# Designing a minibinder against a BLUF domain-containing protein

The target is a BLUF domain-containing protein from Acetobacteraceae.

Target sequence: MQPALRRVIYVSHTVTDPDEPIGPVLASILTAARRNNPRIGVTGALLYTARRFAQVLEGPPEAVEAIFETIQCDLRHDHVTVLEVSAPTVRAFADWSMAFVADAPVRAETLGEAGGAAELLAMLQAAIRNTEAATA

Starting binder: SKEERIVRKMLEAVERLGEQVGSKKLEKNLKWQLYMTGKLLKKDKKMFRKNLDKFIKMVLEIASRKSSVSERLKRFIADILRELN

Backbone model:
Amino acid sequence: MQPALRRVIYVSHTVTDPDEPIGPVLASILTAARRNNPRIGVTGALLYTARRFAQVLEGPPEAVEAIFETIQCDLRHDHVTVLEVSAPTVRAFADWSMAFVADAPVRAETLGEAGGAAELLAMLQAAIRNTEAATA
Amino acid sequence: SKEERIVRKMLEAVERLGEQVGSKKLEKNLKWQLYMTGKLLKKDKKMFRKNLDKFIKMVLEIASRKSSVSERLKRFIADILRELN
């Protein structure tokens, strides 16, 4: 019997000055996620493209709620918009405390529409598989 | 304050999702946002009084729609309002 899972997918807009590099913000997010997520059973993926974030969070419902509250409180982005809330039986990113994908060729409609969550998941999984195959 | 700014942004998310609601999936997204926003407001109803009043007005407007909002969502909103009372 698999433990109960919650998946939340959201998109948001960065609030950094266009002249400022996004790298330090990304490093801060990834370092915190990779340290904290294993401790509470959360896995996921973060996308940064075209000055927008998208994130998939998977884990125990209470852990996902706590992380999402933190995300809503993070002033480094705004326009946080939920694209999907679900209770999957299997994790999409089981091996990843927080995988990272940058500059993916994601259609604007996918990031702007509530119906784009499945396409986003598939794209993220494919991008991560290609990275793993290339780095052997 | 920082907390008031955060609550305001959560209310903006409620507004965006409420404008889009019209299917079962979109209602799940809205319910999640309503739950998370209500949870934050309950931490200090006195400090968040103005935003709590705005939240109540927003959820009542959503629940008053004749179509596009399911009975299940209306009951969920009623439960939230009862808990905030």

Every structure and binding outcome here comes from prediction, and none from experiment.

## Step 1: W32R

Q: The starting design is the first incumbent, the one to beat. Its W32, on helix 2, rests against target R6, V8, E65, F68 and V85. What is the predicted outcome of W32R?

A: A reduction in binding. The variant cannot be placed with confidence. A charged, flexible arginine probably cannot replace a broad ring over the greasy V8, F68 and V85.

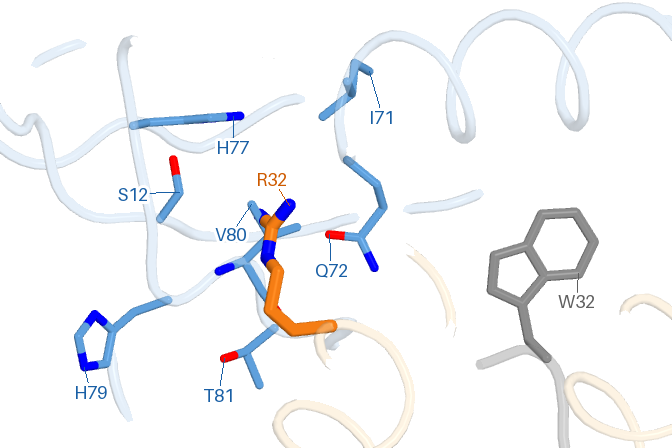
W32R laid onto the incumbent's pose near target Q72, H79 and V80, with the old side chain gray, the new one orange and target residues blue. Throughout, dashed lines are the polar contacts of just the one model drawn; some don't hold up in repeat predictions, and the text doesn't count them.

## Step 2: N29D/M36F

Q: On binder helix 2, N29 touches target V82 and hydrogen-bonds to the backbone of L83 and V85, while M36 lies against target E65, F68 and E69. Does N29D/M36F reduce predicted binding?

A: Yes, it does, and no reliable pose emerges. Aspartate lacks asparagine's hydrogen-bond donor, and phenylalanine is stiffer than methionine. Either could be responsible.

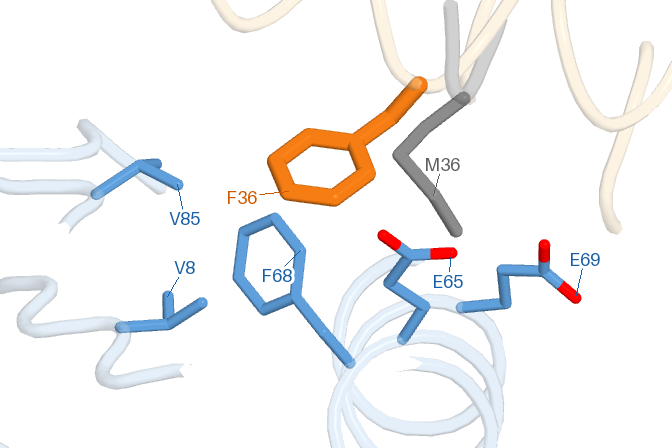
M36F beside target E65, F68 and E69.

## Step 3: I6L

Q: Binder I6, on helix 1, touches target C73. Does I6L undermine the incumbent's modelled binding?

A: No, it keeps pace. Leucine touches target Q72 as well as C73, and is probably too similar to isoleucine to matter. The incumbent stays.

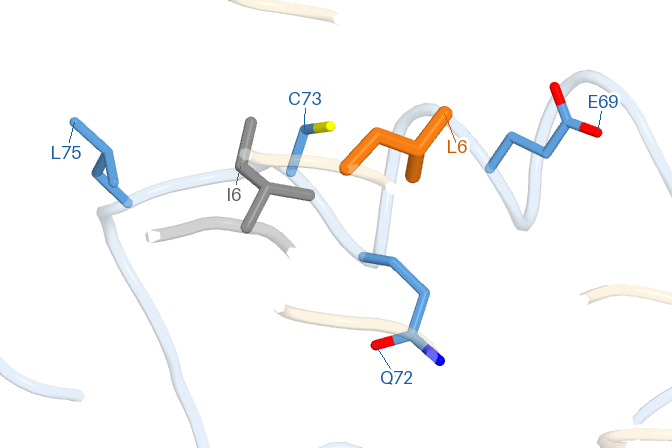
I6L beside target Q72 and C73.

## Step 4: W32V

Q: Binder W32 covers the target patch around V8, F68 and V85. What does W32V do to predicted affinity?

A: It lowers it, leaving the binder's placement uncertain. Valine is hydrophobic but small, which suggests that this patch needs size as well.

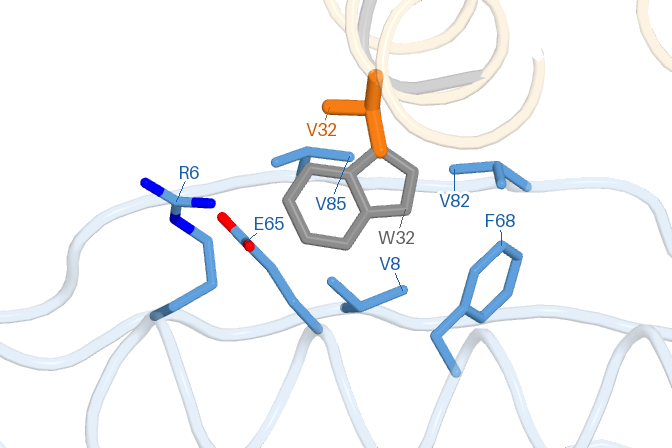
W32V laid onto the incumbent's pose near target V8, F68 and V85.

## Step 5: N29F

Q: Binder N29 bonds to the target strand's backbone at L83 and V85. What is the computed outcome of N29F?

A: Weaker binding, with no dependable pose. A phenyl ring cannot make the amide's hydrogen bonds, which may help hold helix 2 against the strand.

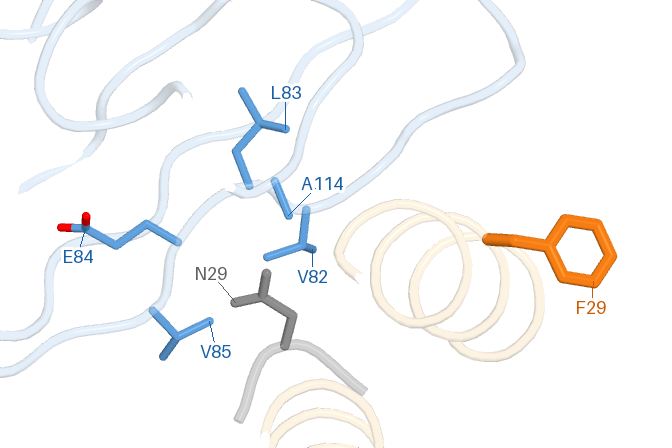
N29F laid onto the incumbent's pose near target L83, E84 and V85.

## Step 6: M47A

Q: Binder M47, on helix 3, has no steady contact with the target. Does M47A reduce predicted binding?

A: No, it increases it, and M47A becomes the incumbent. The alanine makes no steady contact either, but binder Q33 now touches target V82 and hydrogen-bonds to the backbone of V80 and V82. The effect seems indirect: a smaller side chain may let the binder's helices settle differently.

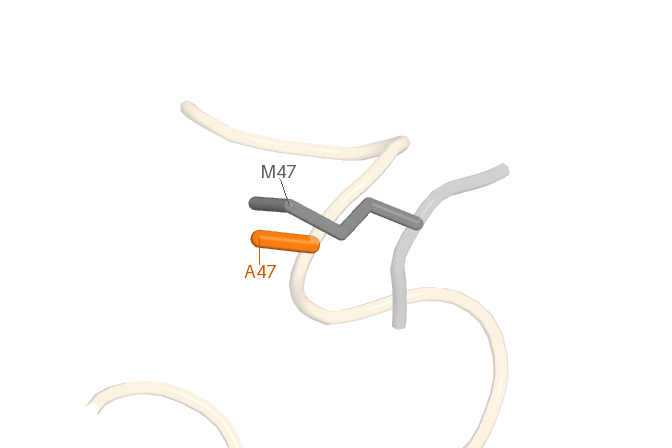
M47A, with the old binder laid onto the new pose and no target residue near enough to draw.

## Step 7: K9L/W32S

Q: Binder K9, on helix 1, touches target D78, and binder W32 now lies against target V8, F68, V82 and V85. Does K9L/W32S undermine the incumbent's predicted binding?

A: Yes, severely, and no trustworthy pose is found. Small, polar serine would leave the hydrophobic patch uncovered. That fits the earlier W32 results, although K9L may contribute.

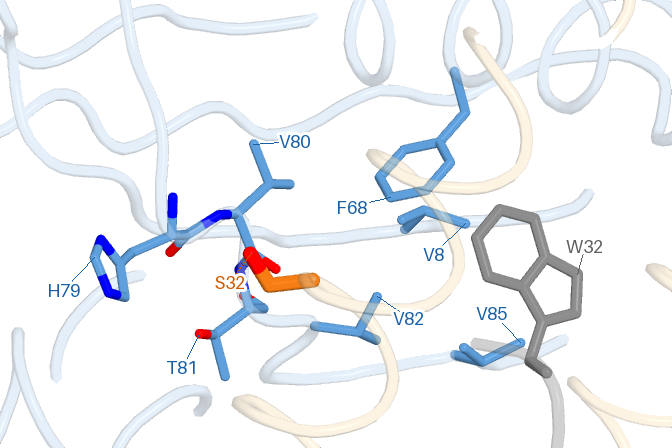
W32S laid onto the incumbent's pose near target V8, F68, V82 and V85.

## Step 8: W32K

Q: Binder W32 sits on target V8, F68, V82 and V85. What does W32K do to expected affinity?

A: It lowers it sharply, and the pose is unresolved. Lysine is long but thin and charged. Like arginine, valine and serine, it lacks the wide nonpolar face that this patch appears to need.

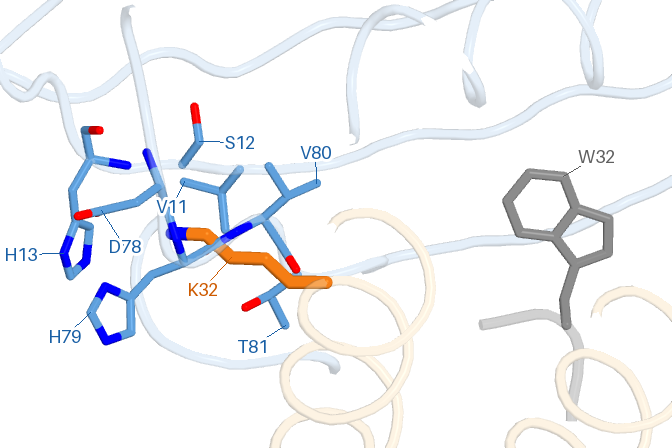
W32K laid onto the incumbent's pose near target H79, V80 and T81.

## Step 9: K39R/K54H

Q: Binder K39, on helix 2, forms salt bridges with target E65 and E69. Binder K54, on helix 3, has no steady target contact. What is the predicted outcome of K39R/K54H?

A: A large improvement, and both mutations join the incumbent. R39 keeps the salt bridges, and H54 has no steady contact. Binder L40 gains contact with target Q72, while hydrogen bonds from binder R16 to target T81 and binder Y35 to target E65 disappear.

Arginine's broad charged group may suit the neighbouring glutamates. However, the contacts do not explain so large a gain, and neither mutation can be credited alone.

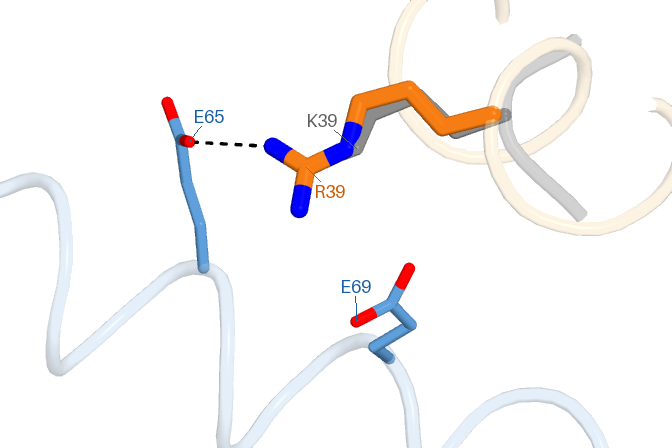
K39R beside target E65 and E69.

## Step 10: K28L/Q33H

Q: On binder helix 2, K28 hydrogen-bonds to the backbone of target V85, and Q33 to that of target V80 and V82. Does K28L/Q33H reduce modelled binding?

A: Yes, greatly. L28 leans on target V82 and V85 without a hydrogen bond. H33 bonds to target Q72 and the V80 backbone, but no longer to V82. The pose shifts, and helix 1 loses contact with target L75 and D78. New bonds, including binder N29 to the target V82 backbone, apparently fail to compensate. The mutations' separate shares are unknown.

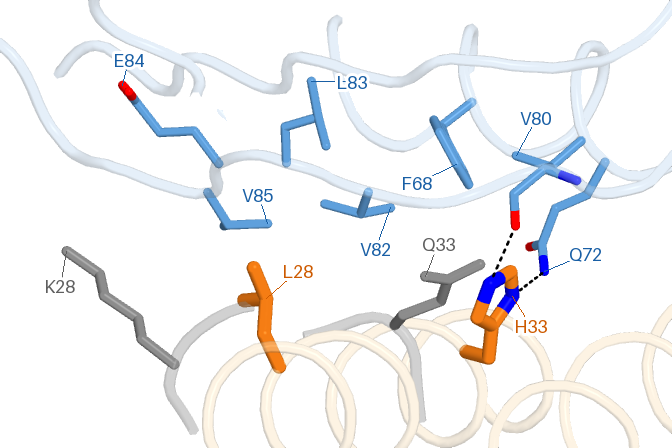
K28L/Q33H near target Q72, V80, V82 and V85.

## Step 11: Q33N

Q: Binder Q33 touches target V82 and bridges the backbone of V80 and V82. Does Q33N undermine what the incumbent is predicted to do well?

A: Yes, badly. N33 keeps its hold on V82 but loses the bond to V80. The pose shifts, and helix 1 trades target L75 and D78 for E69, Q72 and H79. Asparagine carries the same amide on a shorter stalk, so reach probably matters.

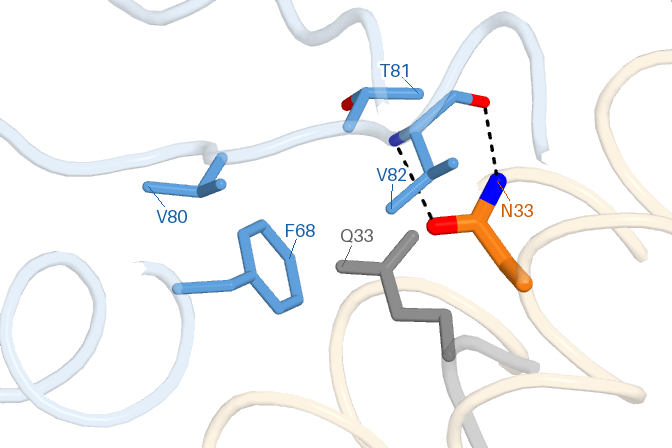
Q33N beside target V80, T81 and V82.

## Step 12: I6M

Q: Binder I6 now touches target C73 and L75. What does I6M do to computed affinity?

A: It lowers it. Methionine keeps those contacts and adds target Q72, and binder K9 gains a salt bridge with target D78. The contacts do not explain the decline, a reminder that more of them need not make a better design.

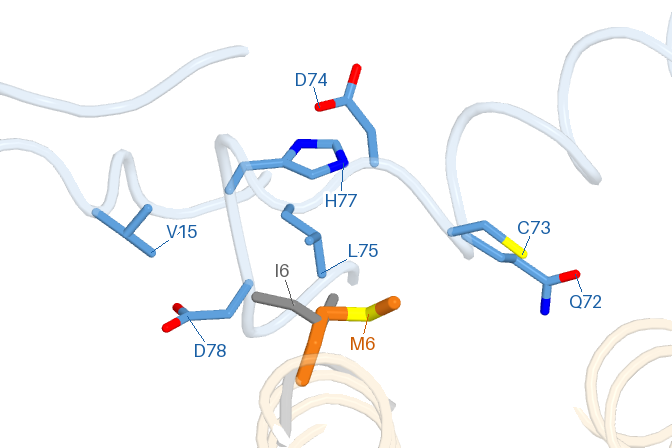
I6M near target Q72, C73, L75 and D78.

## Step 13: F55H

Q: Binder F55, on helix 3, makes no steady contact with the target. What is the predicted outcome of F55H?

A: An improvement, and F55H joins the incumbent. H55 also stays off the target, but the pose shifts. Binder T37 hydrogen-bonds to target Q72, binder N51 bonds to that residue's backbone, and binder A47 meets target C73. Helix 1 releases target C73 and L75. The smaller, more polar ring may alter the binder's own packing so that helix 3 can engage.

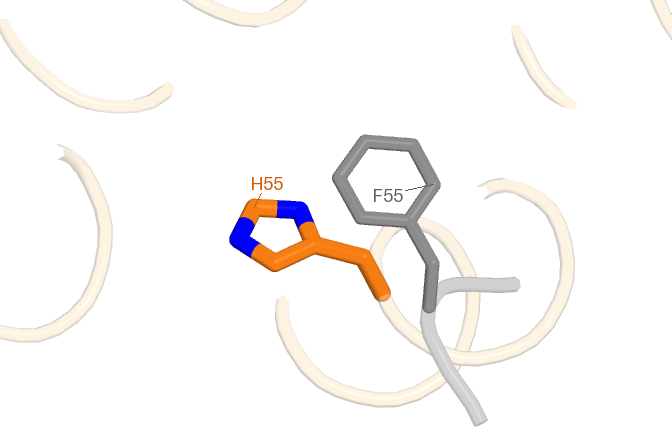
F55H, with the old binder laid onto the new pose and no target residue near enough to draw.

## Step 14: N29F/Q33F

Q: Binder N29 touches target E84 and bonds to the backbone of L83 and V85, while binder Q33 bonds to that of V80 and V82. Does N29F/Q33F reduce predicted binding?

A: Yes, steeply. F29 rests on target V85 and F33 on target V82, but their backbone hydrogen bonds are gone. Despite its valines, this stretch seems to need polar partners for its exposed backbone.

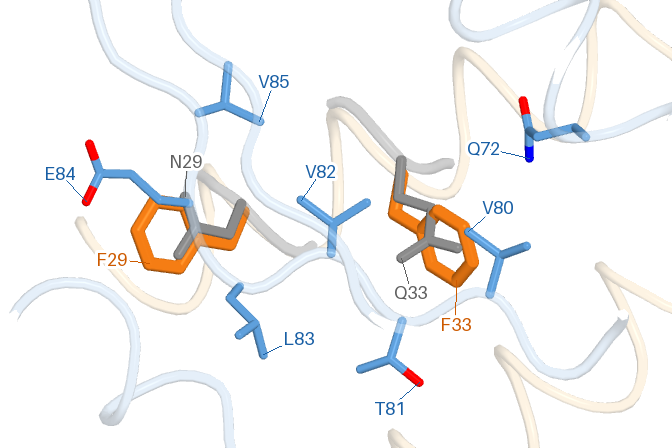
N29F/Q33F along target V80 to V85.

## Step 15: N29F

Q: Here binder Q33 stays, and only N29, the partner of the target's L83 and V85 backbone, changes. Does N29F undermine the incumbent's modelled binding?

A: Yes, it does. F29 lies against target L83, E84 and V85, but that packing apparently cannot replace the hydrogen bonds. The loss is smaller than in step 14, suggesting that Q33F does harm of its own.

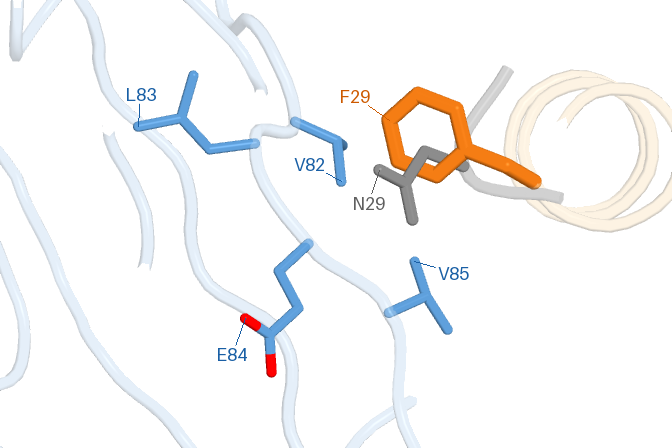
N29F beside target L83, E84 and V85.

## Step 16: L40E

Q: Binder L40, on helix 2, nestles against target E69 and Q72. What does L40E do to predicted affinity?

A: It lowers it greatly. The binder adopts a different pose, in which E40 has no steady target contact. Leucine's packing is lost, and the new negative charge is probably repelled by target E69.

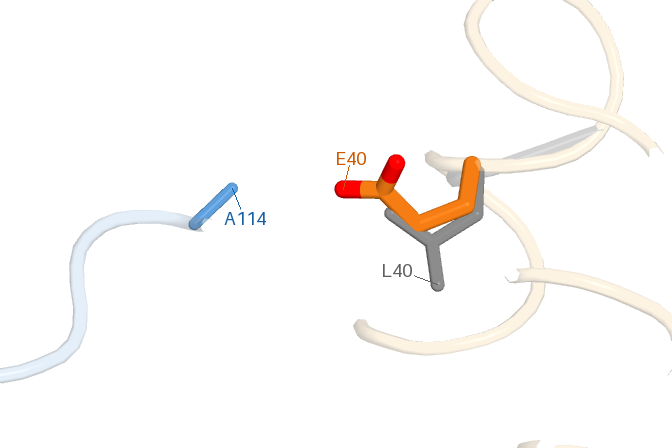
L40E, with the old binder laid onto the new pose, near target A114.

## Step 17: L40Y

Q: Binder L40 fits against target E69 and Q72. What is the computed outcome of L40Y?

A: A large reduction in binding. Y40 touches target E69 but not Q72, and binder A47 loses target C73. The bulky ring may prop the helices apart. Together with L40E, this suggests that the site prefers a compact nonpolar side chain.

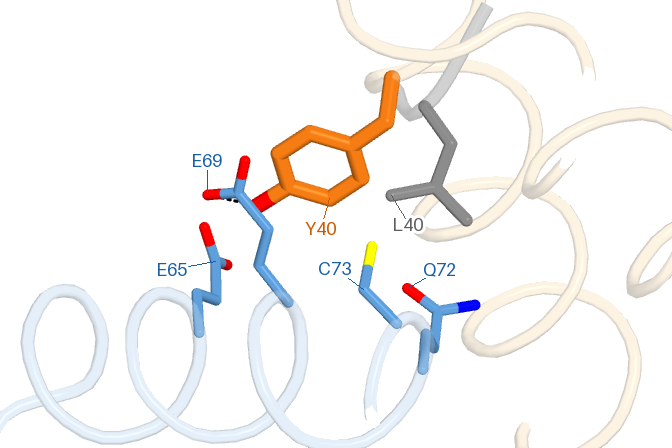
L40Y near target E69, Q72 and C73.

## The resulting design

The best design is the one from step 13, carrying K39R/M47A/K54H/F55H. It is predicted to bind far better than the start, through a confidently modelled interface on helices 2 and 3.

Final binder: SKEERIVRKMLEAVERLGEQVGSKKLEKNLKWQLYMTGRLLKKDKKAFRKNLDHHIKMVLEIASRKSSVSERLKRFIADILRELN

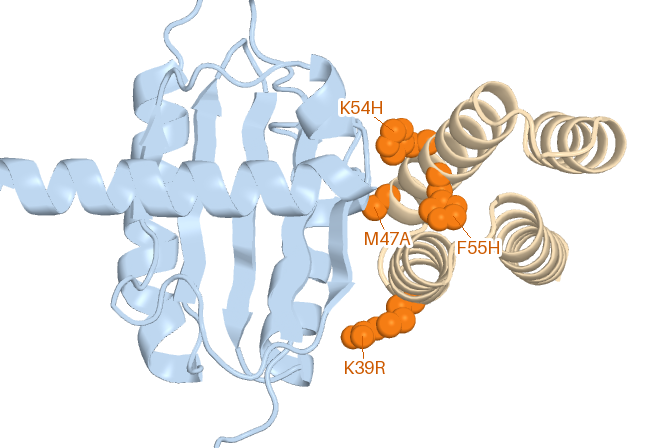
The whole final complex, with the target pale blue, the binder pale orange and the side chains that differ from the start as orange spheres.

## What this target wants from a binder

The predictions favor a large aromatic at binder position 32, covering target V8, F68, V82 and V85, with M36 alongside on target E65, F68 and E69. Every replacement tried for W32, whether small or charged, fares worse.

Along the target backbone from V80 to V85, they favor hydrogen-bonding amides: asparagine at binder position 29 and the longer glutamine at 33. Avoid phenyl rings at either, or shortening Q33.

Facing target E65 and E69, they favor positive charge, supplied by binder R39 and K43. Beside these, position 40 suits leucine, and an acid or a bulky ring there is predicted to be costly.

Around target Q72 and C73, the favored pose uses polar binder residues T37 and N51 and the small A47. In that pose binder H54 also touches target H79 and bonds to the V80 backbone and T81, and binder M58 rests on T81.

Finally, the predictions reward looking beyond direct contacts. M47A and F55H each improve modelled binding from a position that is off the target when mutated, probably by changing how the helices sit.